Editing a nanobody against translation initiation factor IF-1

The target is translation initiation factor IF-1: MSKDDIIEMDGVILKCQPGAIFLVKLENGVEILCHVSGNVRRNKIKIVIGDKVKVELSVYDLTKGRISYRY

The starting nanobody, numbered sequentially like the target: QVQLVESGGGLVQAGGSLRLSCAASGRTGSINETGWFRQAPGKEREFVAAINFILDRTYYADSVKGRFTISRDNAKNTVYLQMNSLKPEDTAVYYCAAIDNAKRPTSNPEDYNYWGQGTQVTVSS

Structure prediction before any mutation:
């Protein structure tokens, strides 16, 4: 998957779910379920409600996001 | 539960303009695409325009390109259809429709989860 196939958007954590799944409100108002990236997991970055995050979405499936960074 | 309410329809002379509004209420957070369809008497419902909120892209039927513009106001949960250079063949009931978690853009009405009740647009000669 090329970087041209990835959309990046900022968002804010609304809810946490089991399995490191988060409901994120994106800057355009859409709410999407996101998982954490391998890098976020490996660095044991704690993500809580209210955190500002960067989300990556694939143009091939706009229903799934990946949290790649916590601000 | 999501509700969609259209407004802005009416009677207008050919060459005129109207702006339709689609206000969404309820649990709207997972909506990521909103579109407009229209149905004239005796015809099947046809796609007019859609906006995908993630791609921030707009899509139009060939019959309306250059004359109609779809746009979104995130703050008001409202999508608009600006209709310019109206023709008598644009006469129809216009329906707002929305998709819950669209994987990709679509103009297929069967993919749309929520539908408004419609607003009449009549374009006179």
């Amino acid at each position: 998957m090329s970087k041209d196939d990835i959309i990046e958007m900022d968002g804010v954590i609304l809810k946490c779910q089991p399995g490191a799944i988060f409901l994120v409100k994106l800057e355009n108002g859409v709410e999407i379920l996101c998982h954490v990236s391998g890098n976020v997991r490996r660095n044991k970055i704690k993500i809580v409600i209210g955190d500002k995050v960067k989300v990556e979405l694939s143009v091939y499936d706009l229903t799934k996001g990946r949290i790649s960074y916590r601000y | 539960q999501v509700q969609l309410v259209e407004s802005g329809g009416g009677l207008v002379q050919a060459g005129g303009s109207l702006r339709l509004s689609c206000a969404a209420s309820g649990r709207t957070g997972s909506i990521n695409e909103t579109g407009w369809f229209r149905q004239a008497p005796g015809k099947e419902r046809e796609f007019v325009a859609a906006i995908n909120f993630i791609l921030d892209r707009t899509y139009y039927a060939d019959s309306v390109k250059g004359r109609f513009t779809i746009s979104r106001d995130n703050a008001k949960n409202t999508v608009y259809l600006q209709m310019n250079s109206l023709k008598p063949e644009d006469t129809a009931v216009y329906y707002c429709a929305a998709i819950d978690n669209a994987k990709r853009p679509t103009s297929n009405p069967e993919d749309y989860n929520y539908w408004g009740q419609g607003t009449q647009v009549t374009v006179s000669s």

Every structure and every effect on binding described here is predicted by computation rather than measured.

The first mutant combines G29S in the binder's CDR1 with L55F in CDR2, and is computed to be strongly unfavorable. In the starting design, G29 makes a backbone-to-backbone hydrogen bond with target E31, and L55 packs against target I7, V59 and L62. The mutant has no reliable pose, so either the serine or the bulkier ring could be responsible.

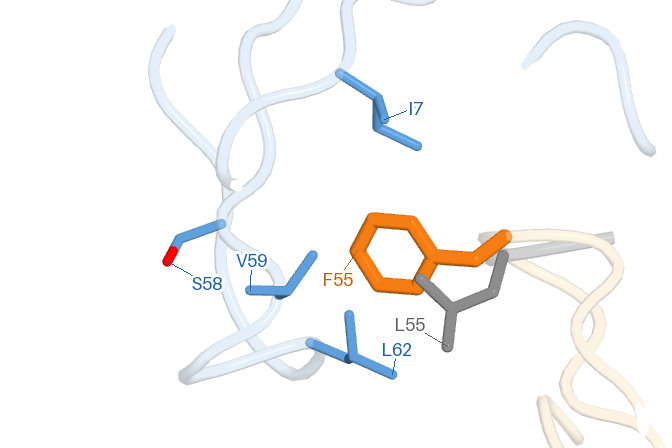
L55F beside target I7, V59 and L62, with the old side chain gray, the new one orange and the target blue. The close-ups each come from a single predicted structure, whose polar contacts are dashed; only those that persist from model to model count as bonds in the text.

N32E in CDR1, with D100E and N108D in CDR3, is computed to be highly unfavorable. Of the original residues, only N32 has a steady contact, resting on target V30. A charge beside that nonpolar side chain could be costly, but the model cannot place this mutant with confidence, and the edits cannot be separated.

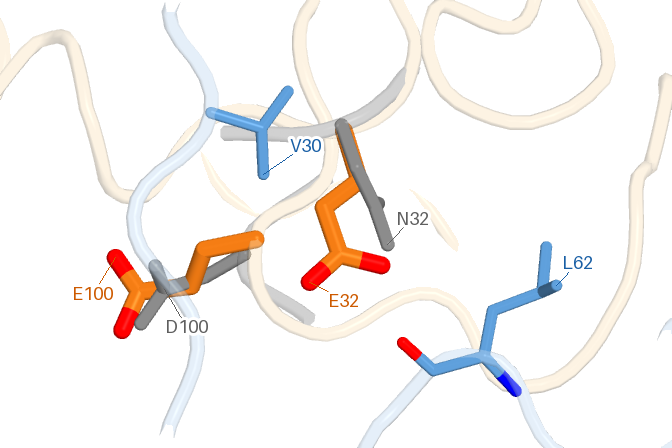
N32E and D100E, with target V30 and L62.

Pairing S30I in CDR1 with R57K in CDR2 is computed to be favorable. S30 only grazes target E31, while I30 has no lasting contact, and neither does arginine or lysine at binder position 57. The contacts do not explain the gain. Both edits are carried forward in the best design so far.

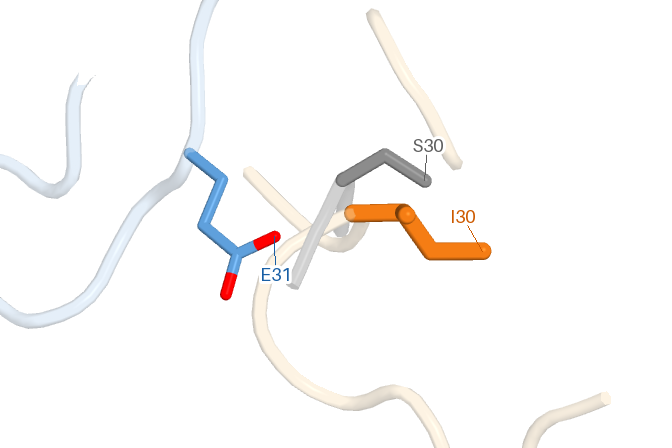
S30I near target E31.

G29L with I54Q in CDR2 is computed to be very unfavorable. Binder G29 bonds to the backbone of target E31, and I54 lies against target V30 and L62. No dependable pose remains. Glutamine may suit those hydrocarbon neighbors poorly, though adding a side chain at position 29 could matter as much.

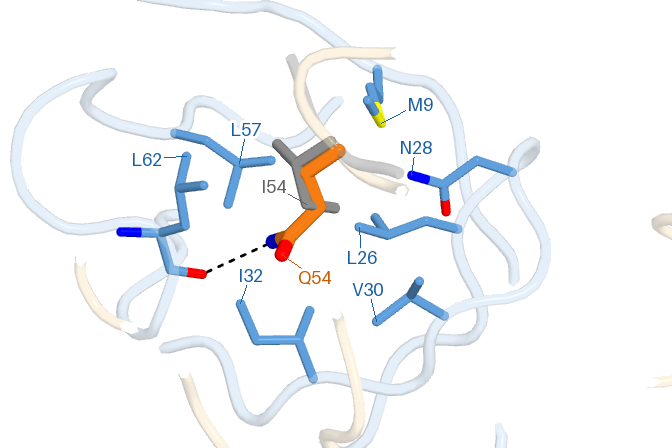
I54Q among target M9, V30, I32 and L62.

On its own, N32Q is computed to be strongly unfavorable. N32 brushes target V30 and L62, and the longer glutamine also reaches target I32 and T63, all just as lightly. The binder's framework residue N74 gains a hydrogen bond to the backbone of target N28. These changes offer no clear reason for so large a loss.

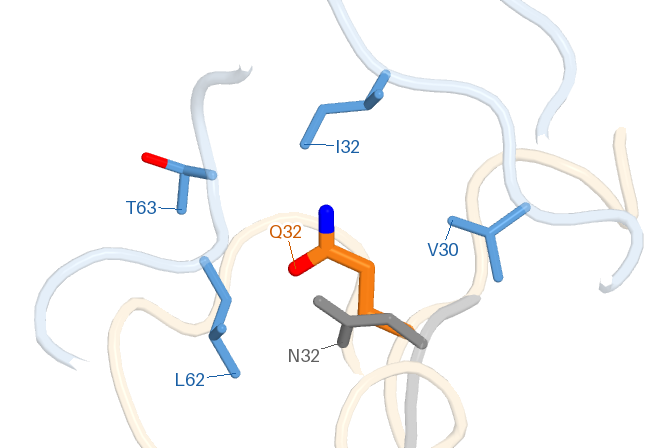
N32Q with target V30, I32, L62 and T63.

The CDR3 edit P105E is computed to be unfavorable. Proline lightly touches target L62, whereas glutamate makes no steady contact. Because proline restricts its own backbone, its value may lie partly in holding the loop's shape.

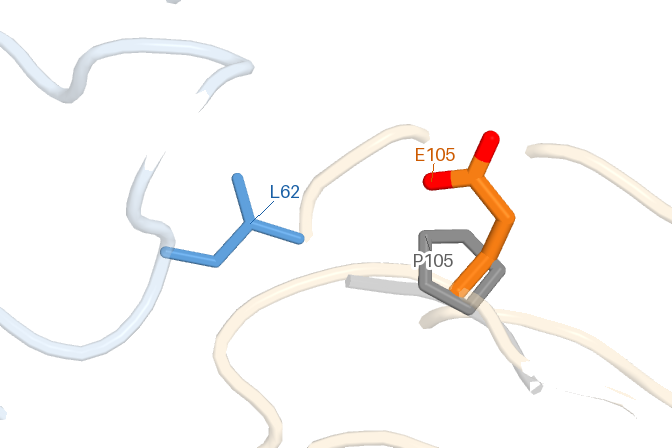
P105E near target L62.

Together, L55M and the CDR3 edit R104M are computed to be unfavorable. M55 keeps leucine's packing against target I7, V59 and L62. R104 hydrogen-bonds to the backbone of target Y60, but M104, with no donor in its side chain, merely skims target V59, Y60 and L62. The lost bond is a plausible cause, although the greater flexibility of M55 may contribute.

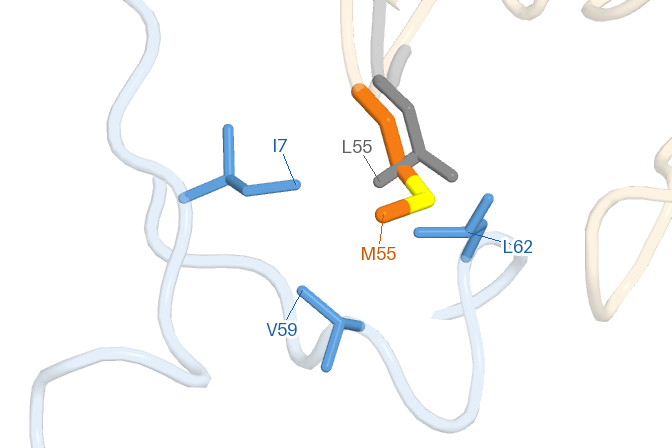
L55M against target I7, V59 and L62.

G29S alone is computed to be highly unfavorable. Serine preserves the backbone bond to target E31, and adds both hydrogen bonding and packing with that residue, so extra contacts evidently need not mean a better design. Glycine can adopt backbone angles that strain other residues, and CDR1 may depend on that freedom.

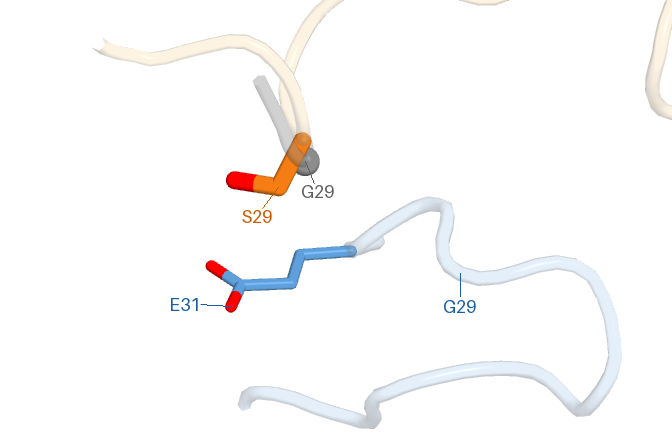
Binder G29S beside target G29 and E31.

The mutant carrying I54A and R104L is computed to be very unfavorable. Alanine removes most of the side chain that packs on target V30 and L62, and leucine cannot supply arginine's hydrogen bond to the backbone of target Y60. Either loss might explain why the pose becomes uncertain.

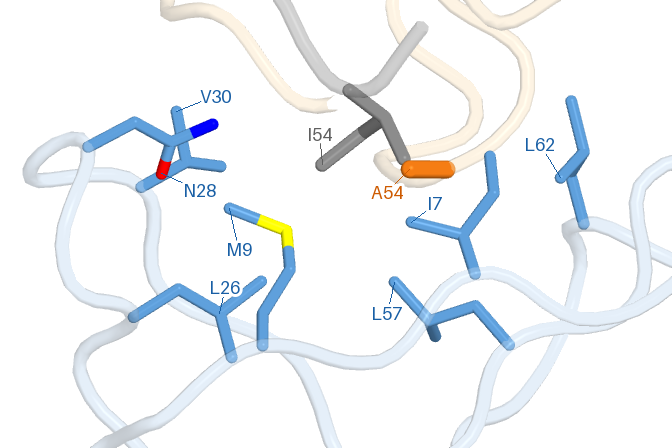
I54A among target M9, V30, L57 and L62.

Combining N32Q with N113D in CDR3 is computed to be strongly unfavorable. Q32 again trades light contact with target V30 and L62 for light contact that extends to target I32 and T63. Binder position 113 has no steady contact before or after. The result resembles that of N32Q alone, with no sign that the aspartate compensates.

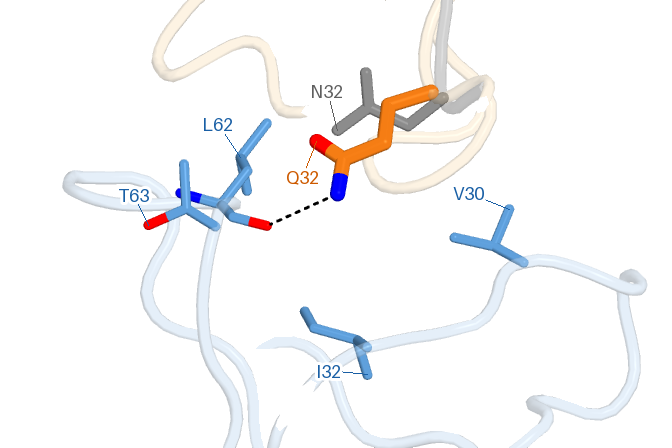
N32Q near target V30, I32, L62 and T63.

As a single edit, D100E is computed to be favorable. Neither acid engages the target steadily, so the contacts leave the gain unexplained. The result suggests that the earlier mutant containing D100E suffered from its other edits, or from the combination. E100 joins I30 and K57 in the best design so far.

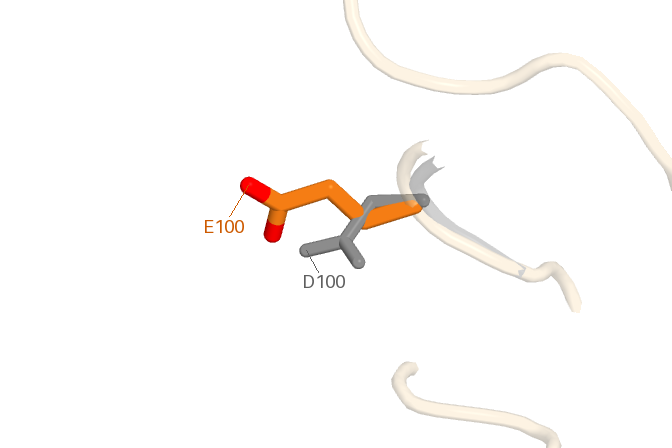
D100E, with no target residue close enough to be drawn.

N32Q, F53Y in CDR2 and I99L in CDR3 are together computed to be favorable. Where N32 packs on target V30, Q32 now hydrogen-bonds to the backbone of target L62. Y53 retains phenylalanine's packing on target V30 and its backbone hydrogen bond to target N28. Binder position 99 stays out of steady contact, and binder N74 stops packing on target N28.

The new bond may help, but no edit is isolated here. Glutamine fails to make this bond in the earlier N32Q mutants, so its effect appears to depend on the surrounding sequence. All three edits enter the best design so far.

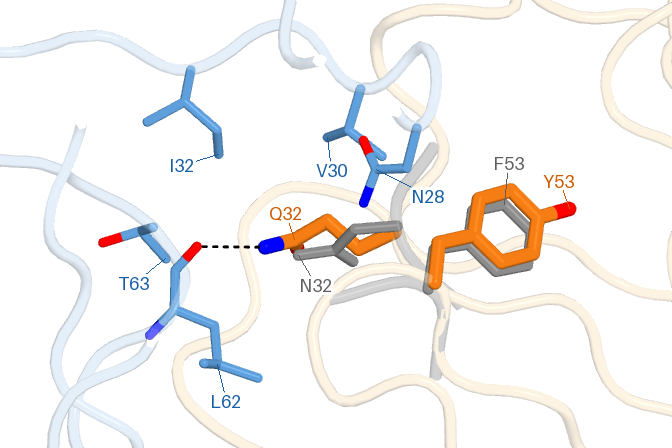
F53Y and N32Q, with target N28, V30, L62 and T63.

I54Y is computed to be highly unfavorable. In the best design so far, isoleucine nestles against target M9, V30 and L62, while the tyrosine mutant has no trustworthy pose. A broad ring with a polar tip probably fits this nonpolar patch less well than a compact, branched chain.

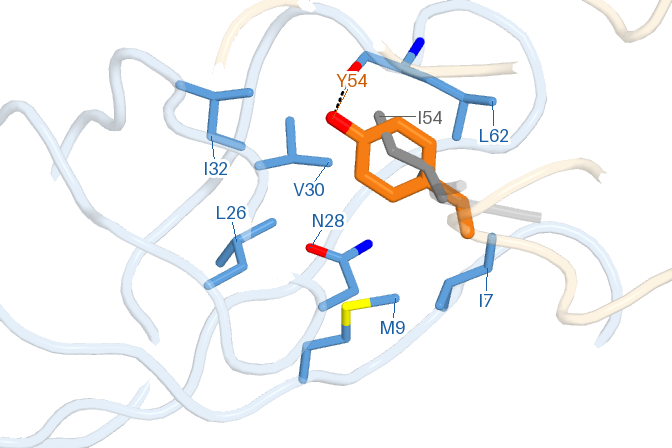
I54Y among target M9, V30, I32 and L62.

G29H with K103R in CDR3 is computed to be very unfavorable. Binder G29 bonds to the backbone of target E31, while K103 packs on target D61 and shares a backbone hydrogen bond with target L62. The mutant cannot be placed reliably. Arginine conserves the charge, and the earlier result for G29S makes the loss of glycine the likelier cause, but K103R is not tested alone.

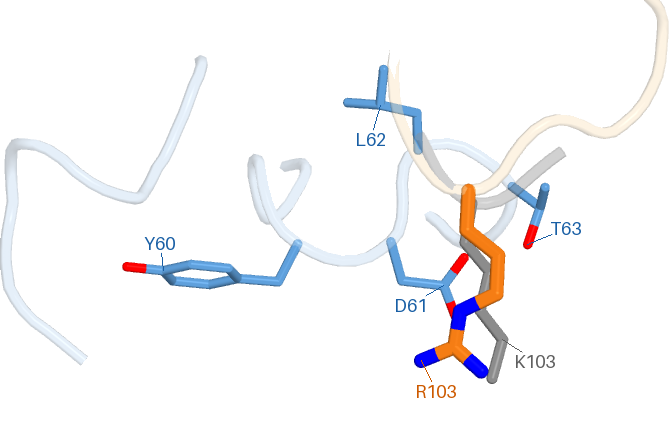
K103R beside target Y60, D61, L62 and T63.

The edit I54W is computed to be strongly unfavorable. Tryptophan keeps isoleucine's contacts with target V30 and L62, leaves target M9, and reaches target L26, I32 and L57. Its neighbors change too. Binder L55 loses target I7 and V59, binder Q32 exchanges its bond to target L62 for packing on target V30, and binder N74 bonds to the backbone of target E27. The large ring seems to win its own contacts by disturbing the fit around it.

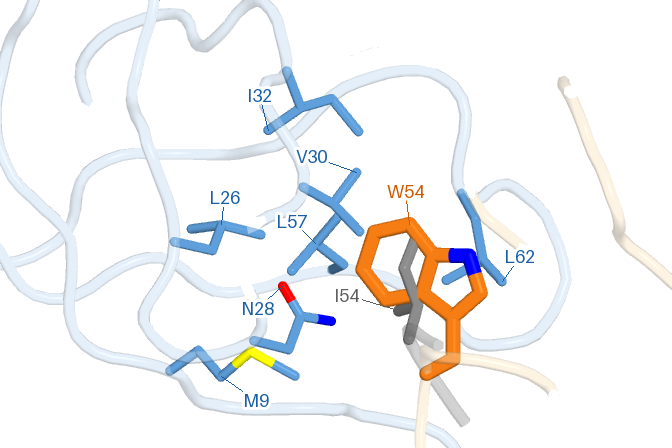
I54W among target L26, V30, I32, L57 and L62.

G29E with P105S is computed to be highly unfavorable. The glycine bonds to the backbone of target E31 and the proline grazes target L62, but the mutant yields no convincing pose. Both edits remove a residue with unusual backbone geometry, and glutamate might also be repelled by target E31.

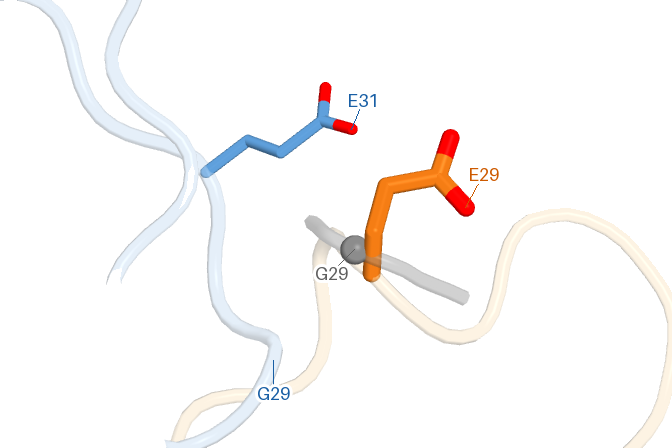
Binder G29E beside target G29 and E31.

Made together, I54V, L55S and R104Y are computed to be very unfavorable. Beforehand, I54 packs on target M9, V30 and L62, L55 packs on target I7, V59 and L62, and R104 only brushes target Y60 and L62. The mutant's pose is unresolved. Shortening both CDR2 side chains plausibly weakens the nonpolar center of the interface, though the tyrosine may share the blame.

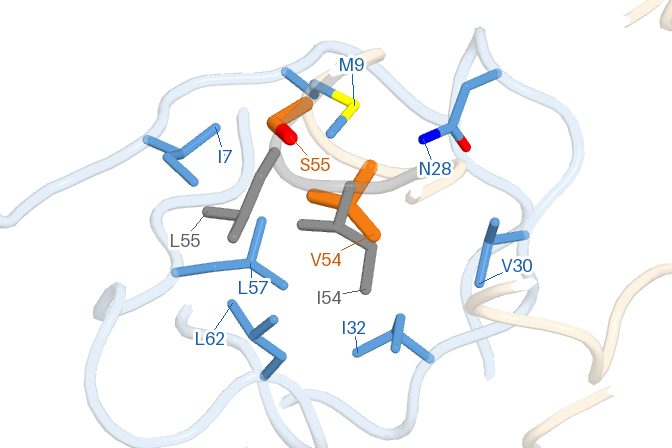
I54V and L55S laid onto the earlier design's pose, with target I7, M9, V30 and L62.

The best design overall carries S30I, N32Q, F53Y, R57K, I99L and D100E. It is computed to be far more favorable than the start, and its interface is predicted with confidence.

Its sequence is: QVQLVESGGGLVQAGGSLRLSCAASGRTGIIQETGWFRQAPGKEREFVAAINYILDKTYYADSVKGRFTISRDNAKNTVYLQMNSLKPEDTAVYYCAALENAKRPTSNPEDYNYWGQGTQVTVSS

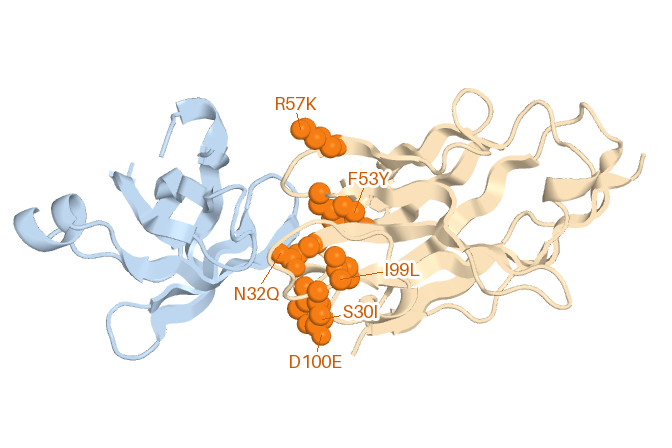
The final complex, with the target pale blue, the binder pale orange and the side chains that differ from the start as orange spheres.

Against IF-1, the predictions favor a binder that covers the nonpolar patch of target I7, M9, V30, V59 and L62 with medium-sized aliphatic side chains, isoleucine at binder position 54 and leucine at 55. An aromatic ring at binder position 53 rests alongside on target V30. Hydrogen bonds involving the target's backbone complete the interface, linking binder G29 to target E31, binder R72 to target N28, and binder Q32 and K103 to target L62. The backbone of binder Y53 also bonds to target N28, and K103 packs on target D61.

The predictions favor keeping glycine at binder position 29, proline at 105 and, less certainly, arginine at 104. Glutamine at 32 is favored only in the sequence where it reaches the backbone of target L62. They argue against large aromatic rings at binder position 54 and, on the weaker evidence of combined edits, against small or polar residues at 54 and 55. Some gains come from positions with little or no target contact, so the predictions favor leaving the closely fitted center intact while varying the loop residues around it.